Scientist: The target is an HPF/RaiA family ribosome-associated protein from Aurantimonas.

Target sequence: MDIEIRTDSNIDGDADMVDKAKNEVEKSLGRFDAHVTSIHIHFSDASAGKEGLEDIQCMIEARMEGRKPEAVTEKASTTDNALSSAIGKMRRLLDSEIGKMRDAR

Starting nanobody: QVQLVESGGGLVQAGGSLRLSCAASGSISGIKLKGWYRQAPGKERELVAAITNRGSTYYADSVKGRFTISRDNAKNTVYLQMNSLKPEDTAVYYCNFNESYVYIIRGEPDGYWGKGTPVTVSS

Modelled complex:
Amino acid sequence: MDIEIRTDSNIDGDADMVDKAKNEVEKSLGRFDAHVTSIHIHFSDASAGKEGLEDIQCMIEARMEGRKPEAVTEKASTTDNALSSAIGKMRRLLDSEIGKMRDAR
Amino acid sequence: QVQLVESGGGLVQAGGSLRLSCAASGSISGIKLKGWYRQAPGKERELVAAITNRGSTYYADSVKGRFTISRDNAKNTVYLQMNSLKPEDTAVYYCNFNESYVYIIRGEPDGYWGKGTPVTVSS
């Protein structure tokens, strides 16, 4: 599966963030490679310039051939935490959606 | 509108070094991310290294510790210093300038591309 990582301009897109995102996708979502063609991760500022308690948003979109993309969004105070939450949510979603495909065959 | 020209490629023995340059013409004030991609025959283009407008750097695992990306903002130029070259580094190397922080690990982001500079590493 292909991996794309994007941040908004006011969020630092450094090597640690990219390496962690790549590693988390491979570790937690890699088993879906037969169904998922690409993973798109987008970090954005969730605060709209306000108080920053959960001011980082991580959106993950999984694209599968022949299906609508699946998307999840999580918020946290750091990119690491927003990523970890979003990865967990996507993993659970893909487990469920791919399980439905097996049951429906 | 931005035009990019790579230079510095060529034939080199394994263990050798090369320095690639990517010179930009036109306005680069909106560019957030400058990067080097490479494409070996029959393979997808892959991200090798990138540098943000804030100076943060990214390196692919296969090149960490051997390659260094740098920039000279006064000359609108980005460099890739490639040391300890291996035959598996043989590819056409492309620079990419992007107005967004977009990292495509395998594939081709949008933005501005050079025509590429070939690098061959012989054993």
């Amino acid at each position: 599966m292909d991996i794309e990582i994007r941040t908004d301009s006011n969020i630092d897109g450094d090597a640690d963030m990219v390496d962690k995102a790549k590693n988390e996708v491979e570790k937690s979502l890699g088993r879906f490679d037969a169904h998922v063609t690409s993973i798109h991760i987008h970090f954005s500022d969730a605060s709209a310039g306000k108080e920053g308690l959960e001011d980082i948003q991580c959106m993950i979109e999984a694209r599968m051939e022949g299906r609508k993309p699946e998307a999840v969004t999580e918020k946290a105070s750091t990119t690491d935490n927003a990523l970890s939450s979003a990865i967990g949510k996507m993993r659970r979603l893909l487990d469920s959606e791919i399980g439905k495909m097996r049951d429906a065959r | 509108q931005v035009q990019l020209v790579e230079s510095g490629g060529g034939l080199v023995q394994a263990g050798g070094s090369l320095r690639l340059s990517c010179a930009a013409s036109g306005s680069i004030s909106g560019i957030k991310l400058k990067g080097w991609y490479r494409q070996a025959p029959g393979k997808e283009r892959e991200l090798v290294a990138a540098i943000t407008n804030r100076g943060s750097t990214y390196y692919a695992d296969s090149v960490k510790g051997r390659f260094t990306i740098s920039r000279d903002n006064a000359k609108n130029t980005v460099y890739l210093q490639m040391n300890s070259l291996k035959p598996e580094d043989t590819a056409v190397y492309y620079c990419n300038f992007n107005e967004s922080y977009v990292y495509i690990i395998r594939g081709e982001p949008d933005g501005y591309w050079g025509k590429g500079t070939p690098v061959t590493v012989s054993s």

Colleague: All structures and outcomes here come from computed assessments of the interface, with nothing measured in the lab.

Scientist: Numbering straight along each chain, the first mutant is Y58->L in the nanobody's CDR2. What does the tyrosine touch, and what follows?

Colleague: It rests against A15 and V18 on the target's helix. With leucine, predicted affinity falls, and the complex has no reliable placement. The smaller, branched side chain probably cannot cover the helix as the ring does.

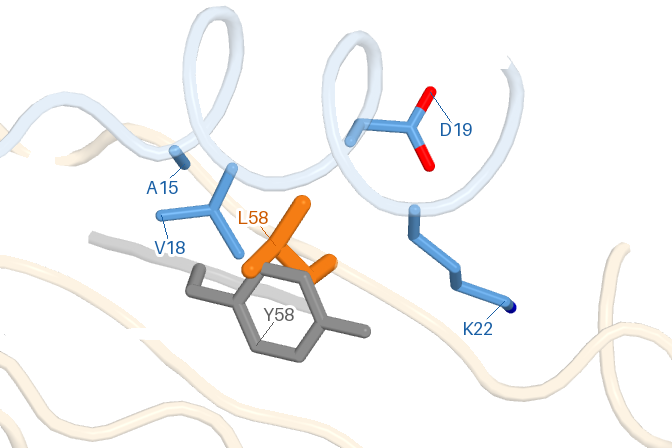
Y58->L near target A15, V18, D19 and K22, with the old side chain gray, the new one orange and target residues blue. Only one of the repeated predictions is pictured each time, with dashes for its possible hydrogen bonds; the text follows the consensus of the predictions, so the two can differ.

Scientist: What about I28->T in CDR1?

Colleague: I28 has no lasting contact with the target. Predicted affinity holds about level, and threonine makes no steady contact either. The starting design remains the parent.

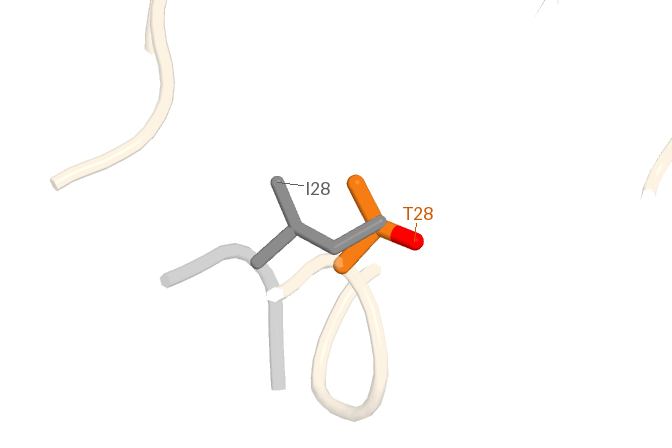
I28->T, with no target residue near enough to draw.

Scientist: Next is Y58->F + Y101->R + Y103->D + I105->R.

Colleague: Besides Y58, this changes three CDR3 residues whose backbones pair with a target strand, at T7, I5 and I3 respectively. Y103 also hydrogen-bonds to the target's G13 backbone and leans on V18, while I105 lies against I3 and K22. Predicted affinity falls sharply, leaving no trustworthy pose. Three charges along the paired strand may be disruptive, but no single edit can be blamed.

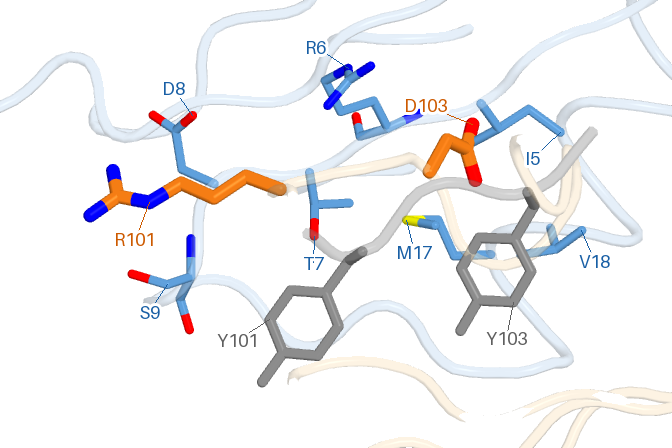
Y101->R and Y103->D, overlaid on the parent's pose, near target I5, R6, T7 and V18.

Scientist: How does R54->M + Y101->K fare?

Colleague: R54, in CDR2, only grazes target D12, and Y101 makes the backbone bond to T7. The pair lowers predicted affinity, and the binding position becomes uncertain. Lysine keeps the backbone groups needed for that bond, so the cost may lie in losing the ring, or arginine's charge near an acidic loop.

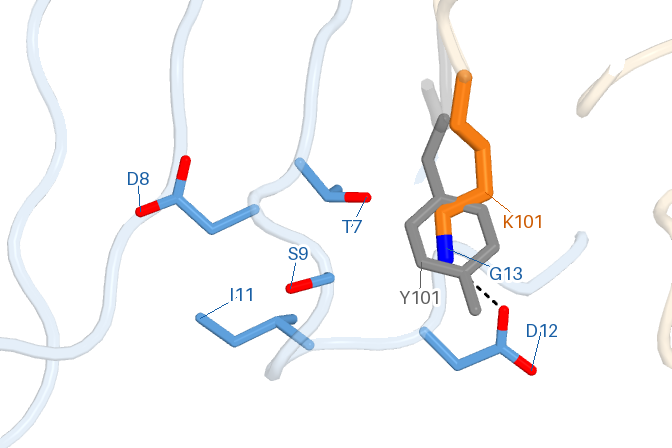
Y101->K beside target T7, I11, D12 and G13.

Scientist: And S56->N + Y101->R?

Colleague: S56, in CDR2, sits against target D14, and Y101 again pairs with T7. Predicted affinity falls, with no dependable pose. A flexible, positive side chain may be a poor substitute for the ring at 101, though the larger asparagine could also crowd D14.

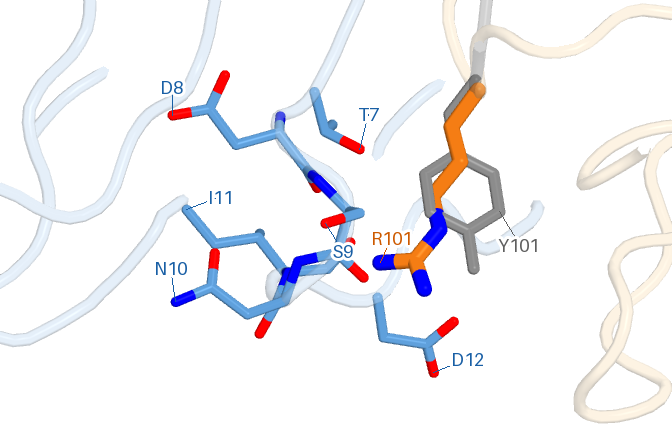
Y101->R, overlaid on the parent's pose, beside target T7, S9, I11 and D12.

Scientist: Take I28->T + G30->D + R54->T + I105->L.

Colleague: I28 and G30 make no steady target contacts, R54 skims D12, and I105 pairs with I3 while touching K22. There is a large fall in predicted affinity, and no clear docking emerges. I28->T was neutral alone, so suspicion rests on the others. Removing an arginine and adding an aspartate could be unfavorable near the target's acidic loop, and leucine may fit differently.

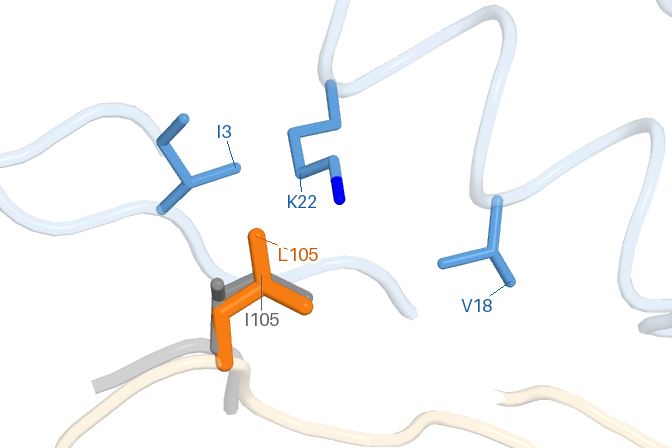
I105->L, overlaid on the parent's pose, near target I3, V18 and K22.

Scientist: What happens with T57->V + Y103->N?

Colleague: T57, in CDR2, just brushes target A15. Y103 links the target's strand, loop and helix through I5, G13 and V18. Predicted affinity falls steeply, and the pose is unresolved. Asparagine seems too short to span those contacts, which makes it the likelier cause, although T57->V is not tested separately.

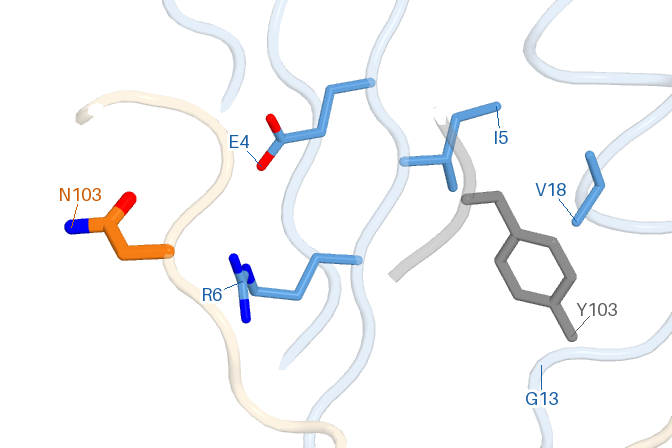
Y103->N, overlaid on the parent's pose, near target I5, G13 and V18.

Scientist: Now G30->S + K32->L + S100->E + I105->E.

Colleague: In CDR1, G30 has no stable contact and K32 hardly reaches target S9. In CDR3, S100 grazes target R6, and I105 lies against I3 and K22. Predicted affinity rises, making this mutant the parent.

Scientist: What do the new residues do?

Colleague: L32 settles against S9, while S30 still has no steady partner. E100 forms a salt bridge with R6. E105 keeps the backbone pairing with I3, adds another hydrogen bond to that backbone and bridges to K22, though it lies near the target's negative D2. Binder Y58 now reaches K22 and binder R106 reaches D2, while framework D61 and K64 lose their bridges to target K22 and D19. Matching the two positive target residues plausibly helps, but the credit belongs to the set.

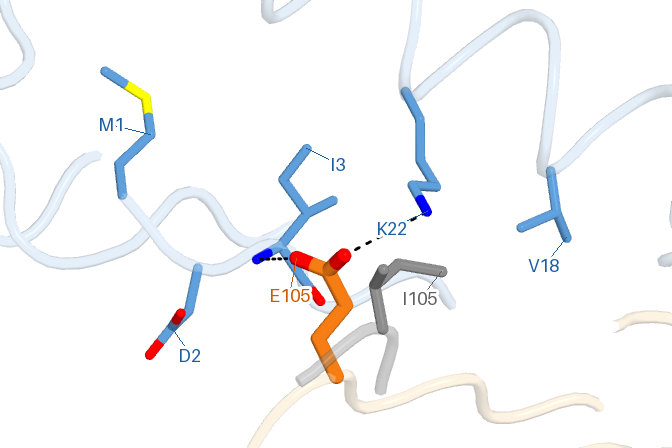
I105->E among target D2, I3, V18 and K22.

Scientist: On that parent, what does R54->W do?

Colleague: The arginine still only brushes target D12. Yet tryptophan sends predicted affinity far down, with no convincing pose. So light a contact does not explain the loss well. Perhaps the positive charge matters near target D12 and D14, or the bulky ring fits poorly.

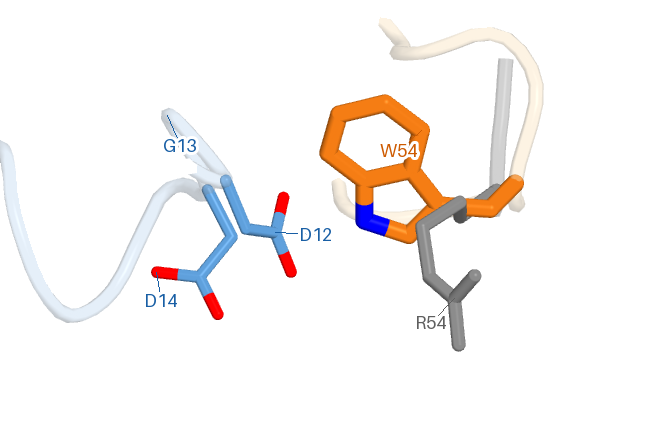
R54->W, overlaid on the parent's pose, near target D12, G13 and D14.

Scientist: Then T52->L + Y101->E?

Colleague: T52, in CDR2, lightly touches target G13 and D14. Y101 pairs with T7 and, in this parent, also lies against D12 and G13. Predicted affinity falls heavily, and the complex cannot be placed with confidence. Glutamate would remove the ring's packing and bring negative charge toward D12, while leucine might crowd the same loop.

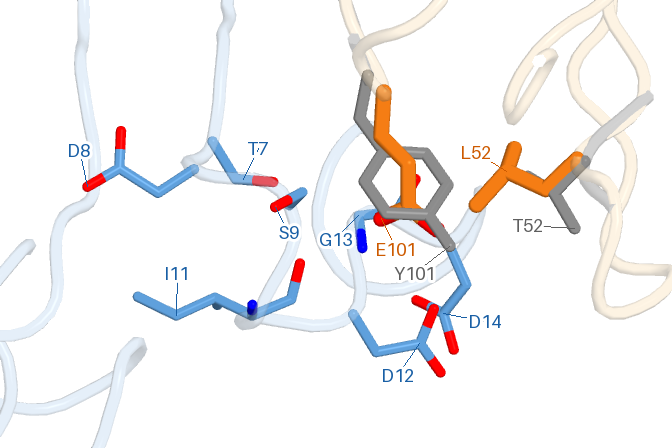
Y101->E and T52->L, overlaid on the parent's pose, near target T7, D12, G13 and D14.

Scientist: What comes of I104->T + E108->V, both in CDR3?

Colleague: I104 rests on target E4, and E108 has no persistent partner. Predicted affinity rises substantially, and this becomes the parent. T104 keeps the packing and adds a hydrogen bond to E4. Threonine is beta-branched like isoleucine, which suits a strand, but its hydroxyl can also engage a carboxylate. V108 makes no steady contact, though shedding a negative charge might help against an acidic surface. Their shares cannot be separated.

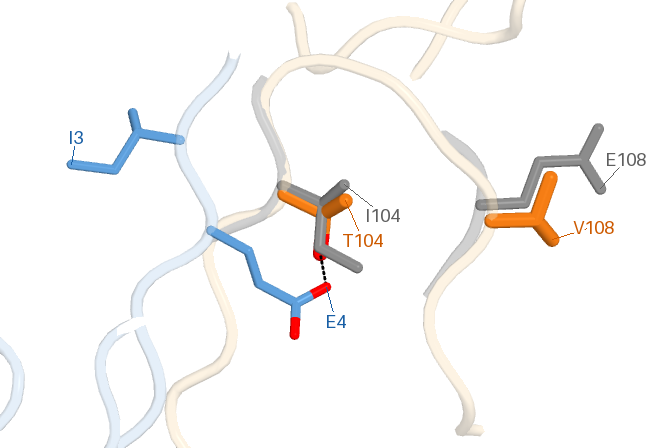
I104->T and E108->V, with target I3 and E4.

Scientist: How about E105->V alone?

Colleague: E105 hydrogen-bonds to and packs against target I3, bridges to K22 and sits near D2. Valine brings a fall in predicted affinity. The backbone pairing and packing with I3 survive, but the extra hydrogen bond and salt bridge go. Binder Y58 also loses a hydrogen bond to K22, shifting toward A15 and D19, and T104 loses its packing on E4. Binder K64 regains its bridge to D19. Glutamate's polar contacts appear to outweigh any repulsion from D2.

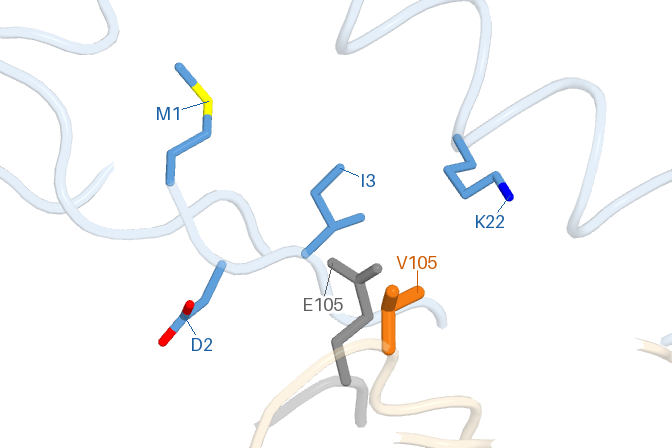
E105->V near target D2, I3 and K22.

Scientist: Consider R54->H + Y101->A + T104->Q + D110->S.

Colleague: In this parent, R54 forms a salt bridge with target D12, and D110 in CDR3 forms one with R6. Y101 pairs with T7 and covers I11, D12 and G13, while T104 bonds to E4. Predicted affinity falls a long way, with no settled pose. Giving up the bridging charges and the ring while lengthening residue 104 probably weakens several places at once.

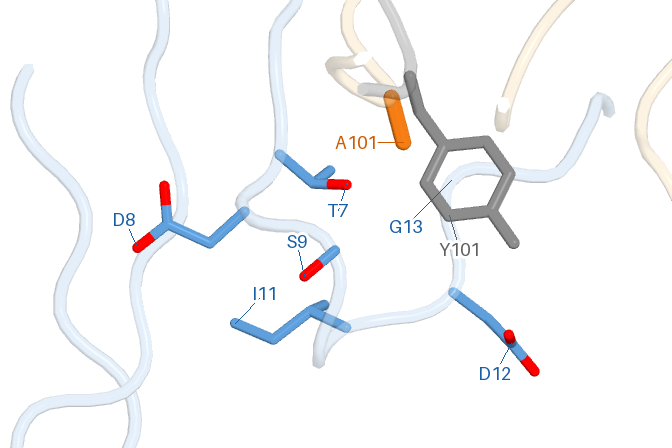
Y101->A, overlaid on the parent's pose, near target T7, I11, D12 and G13.

Scientist: What does Y103->R do by itself?

Colleague: Y103 pairs with target I5, bonds to the G13 backbone and lies against G13 and V18. The result is a steep fall in predicted affinity and no credible pose. Arginine has length and hydrogen-bond donors, but its charged, flexible side chain probably cannot replace a flat ring beside nonpolar V18.

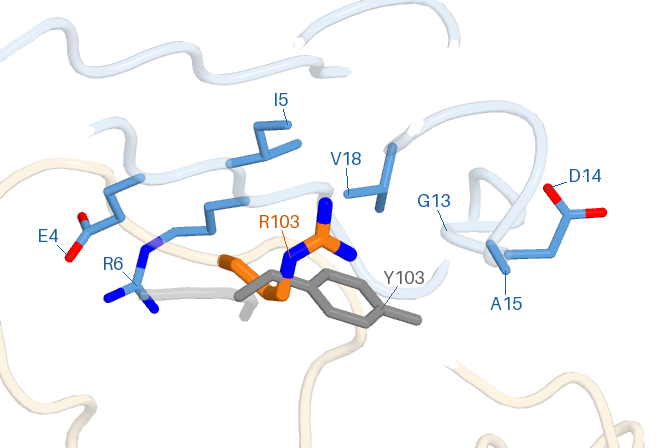
Y103->R, overlaid on the parent's pose, near target I5, G13, A15 and V18.

Scientist: And Y103->H?

Colleague: The same contacts with target I5, G13 and V18 are at stake. Predicted affinity again falls sharply, and the placement is unreliable. Histidine is aromatic, but shorter and more polar. Together with the aspartate, asparagine and arginine mutants, this suggests the site needs tyrosine's combination of reach, nonpolar surface and terminal hydroxyl.

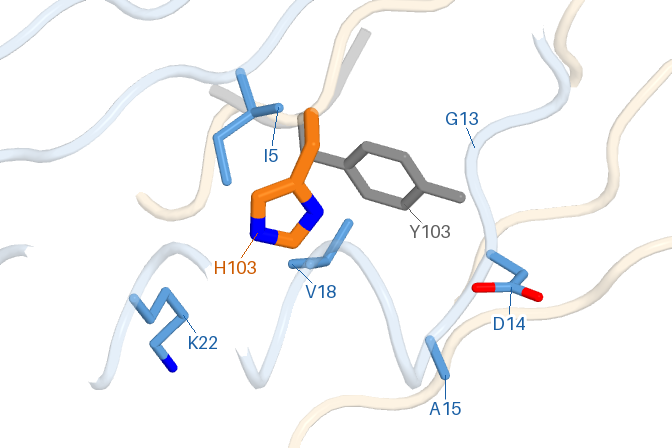
Y103->H among target I5, G13, V18 and K22.

Scientist: What about Y101->K + V102->P?

Colleague: Y101 pairs with target T7 and covers the loop from I11 to G13, and V102 rests on R6. Predicted affinity takes a large fall, with no well-defined complex. Proline lacks a backbone NH and tends to distort strands, so it could upset the pairing on either side. Losing the ring may add to that.

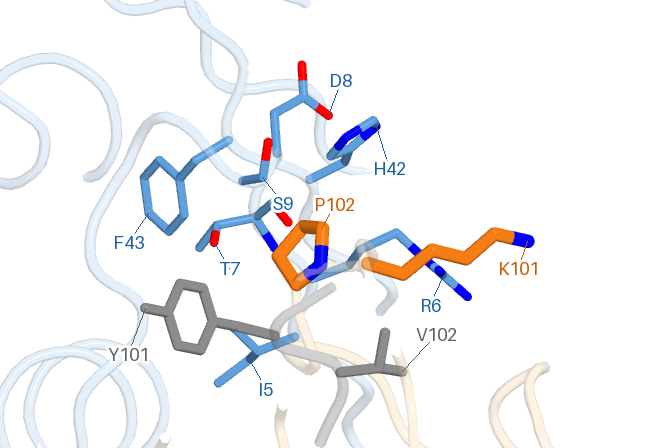
Y101->K and V102->P, overlaid on the parent's pose, near target I5, R6, T7 and D8.

Scientist: How does I28->T behave on the current parent?

Colleague: I28 still has no steady contact with the target. This time predicted affinity rises, and the edit is kept. T28 gains no steady contact, so the interface offers no explanation. An indirect effect on CDR1, which now carries S30 and L32, is possible.

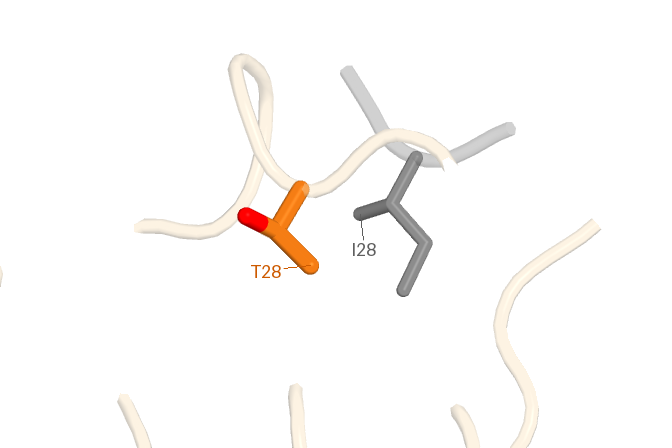
I28->T on the current parent, with no target residue close enough to show.

Scientist: Which design comes out best overall?

Colleague: That last mutant, which carries I28->T + G30->S + K32->L + S100->E + I104->T + E105's replacement of isoleucine (I105->E) + E108->V. Its predicted affinity is far above the starting design's, and its interface is modelled with confidence.

Final nanobody: QVQLVESGGGLVQAGGSLRLSCAASGSTSSILLKGWYRQAPGKERELVAAITNRGSTYYADSVKGRFTISRDNAKNTVYLQMNSLKPEDTAVYYCNFNEEYVYTERGVPDGYWGKGTPVTVSS

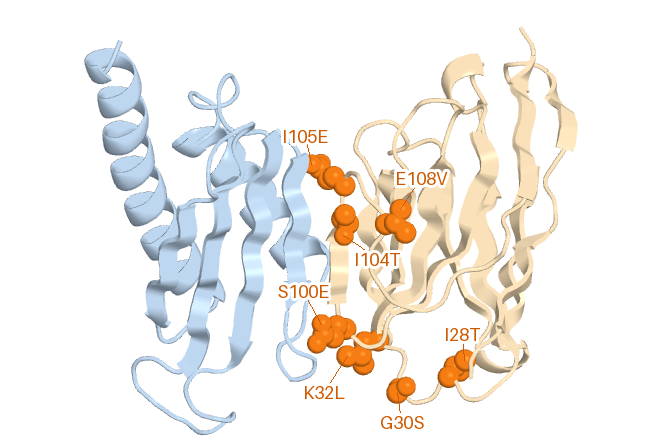
The whole final complex, with the target pale blue, the binder pale orange and side chains changed from the start as orange spheres.

Scientist: So what does this target want from a binder?

Colleague: The predictions favor a CDR3 that runs alongside the target's first strand, with binder positions 101, 103 and 105 pairing to the backbones of T7, I5 and I3. They favor tyrosine at 103 to reach G13 and V18, and at 58 to cover the helix. Tyrosine also looks preferable at 101, against the loop, although that position never changes alone.

Around that core, they favor complementary polar groups: binder E105 for target K22, E100 and D110 for R6, T104 for E4, and R106 for D2. Of these, only E105 is backed by a single-edit comparison. Binder V102 on R6, L32 on S9 and S56 on D14 add packing.

They argue against shrinking or charging the three tyrosines, swapping E105 for valine and, less directly, putting proline in the paired strand. Binder R54 also seems worth keeping near the acidic loop, since every mutant that replaces it has lower predicted affinity.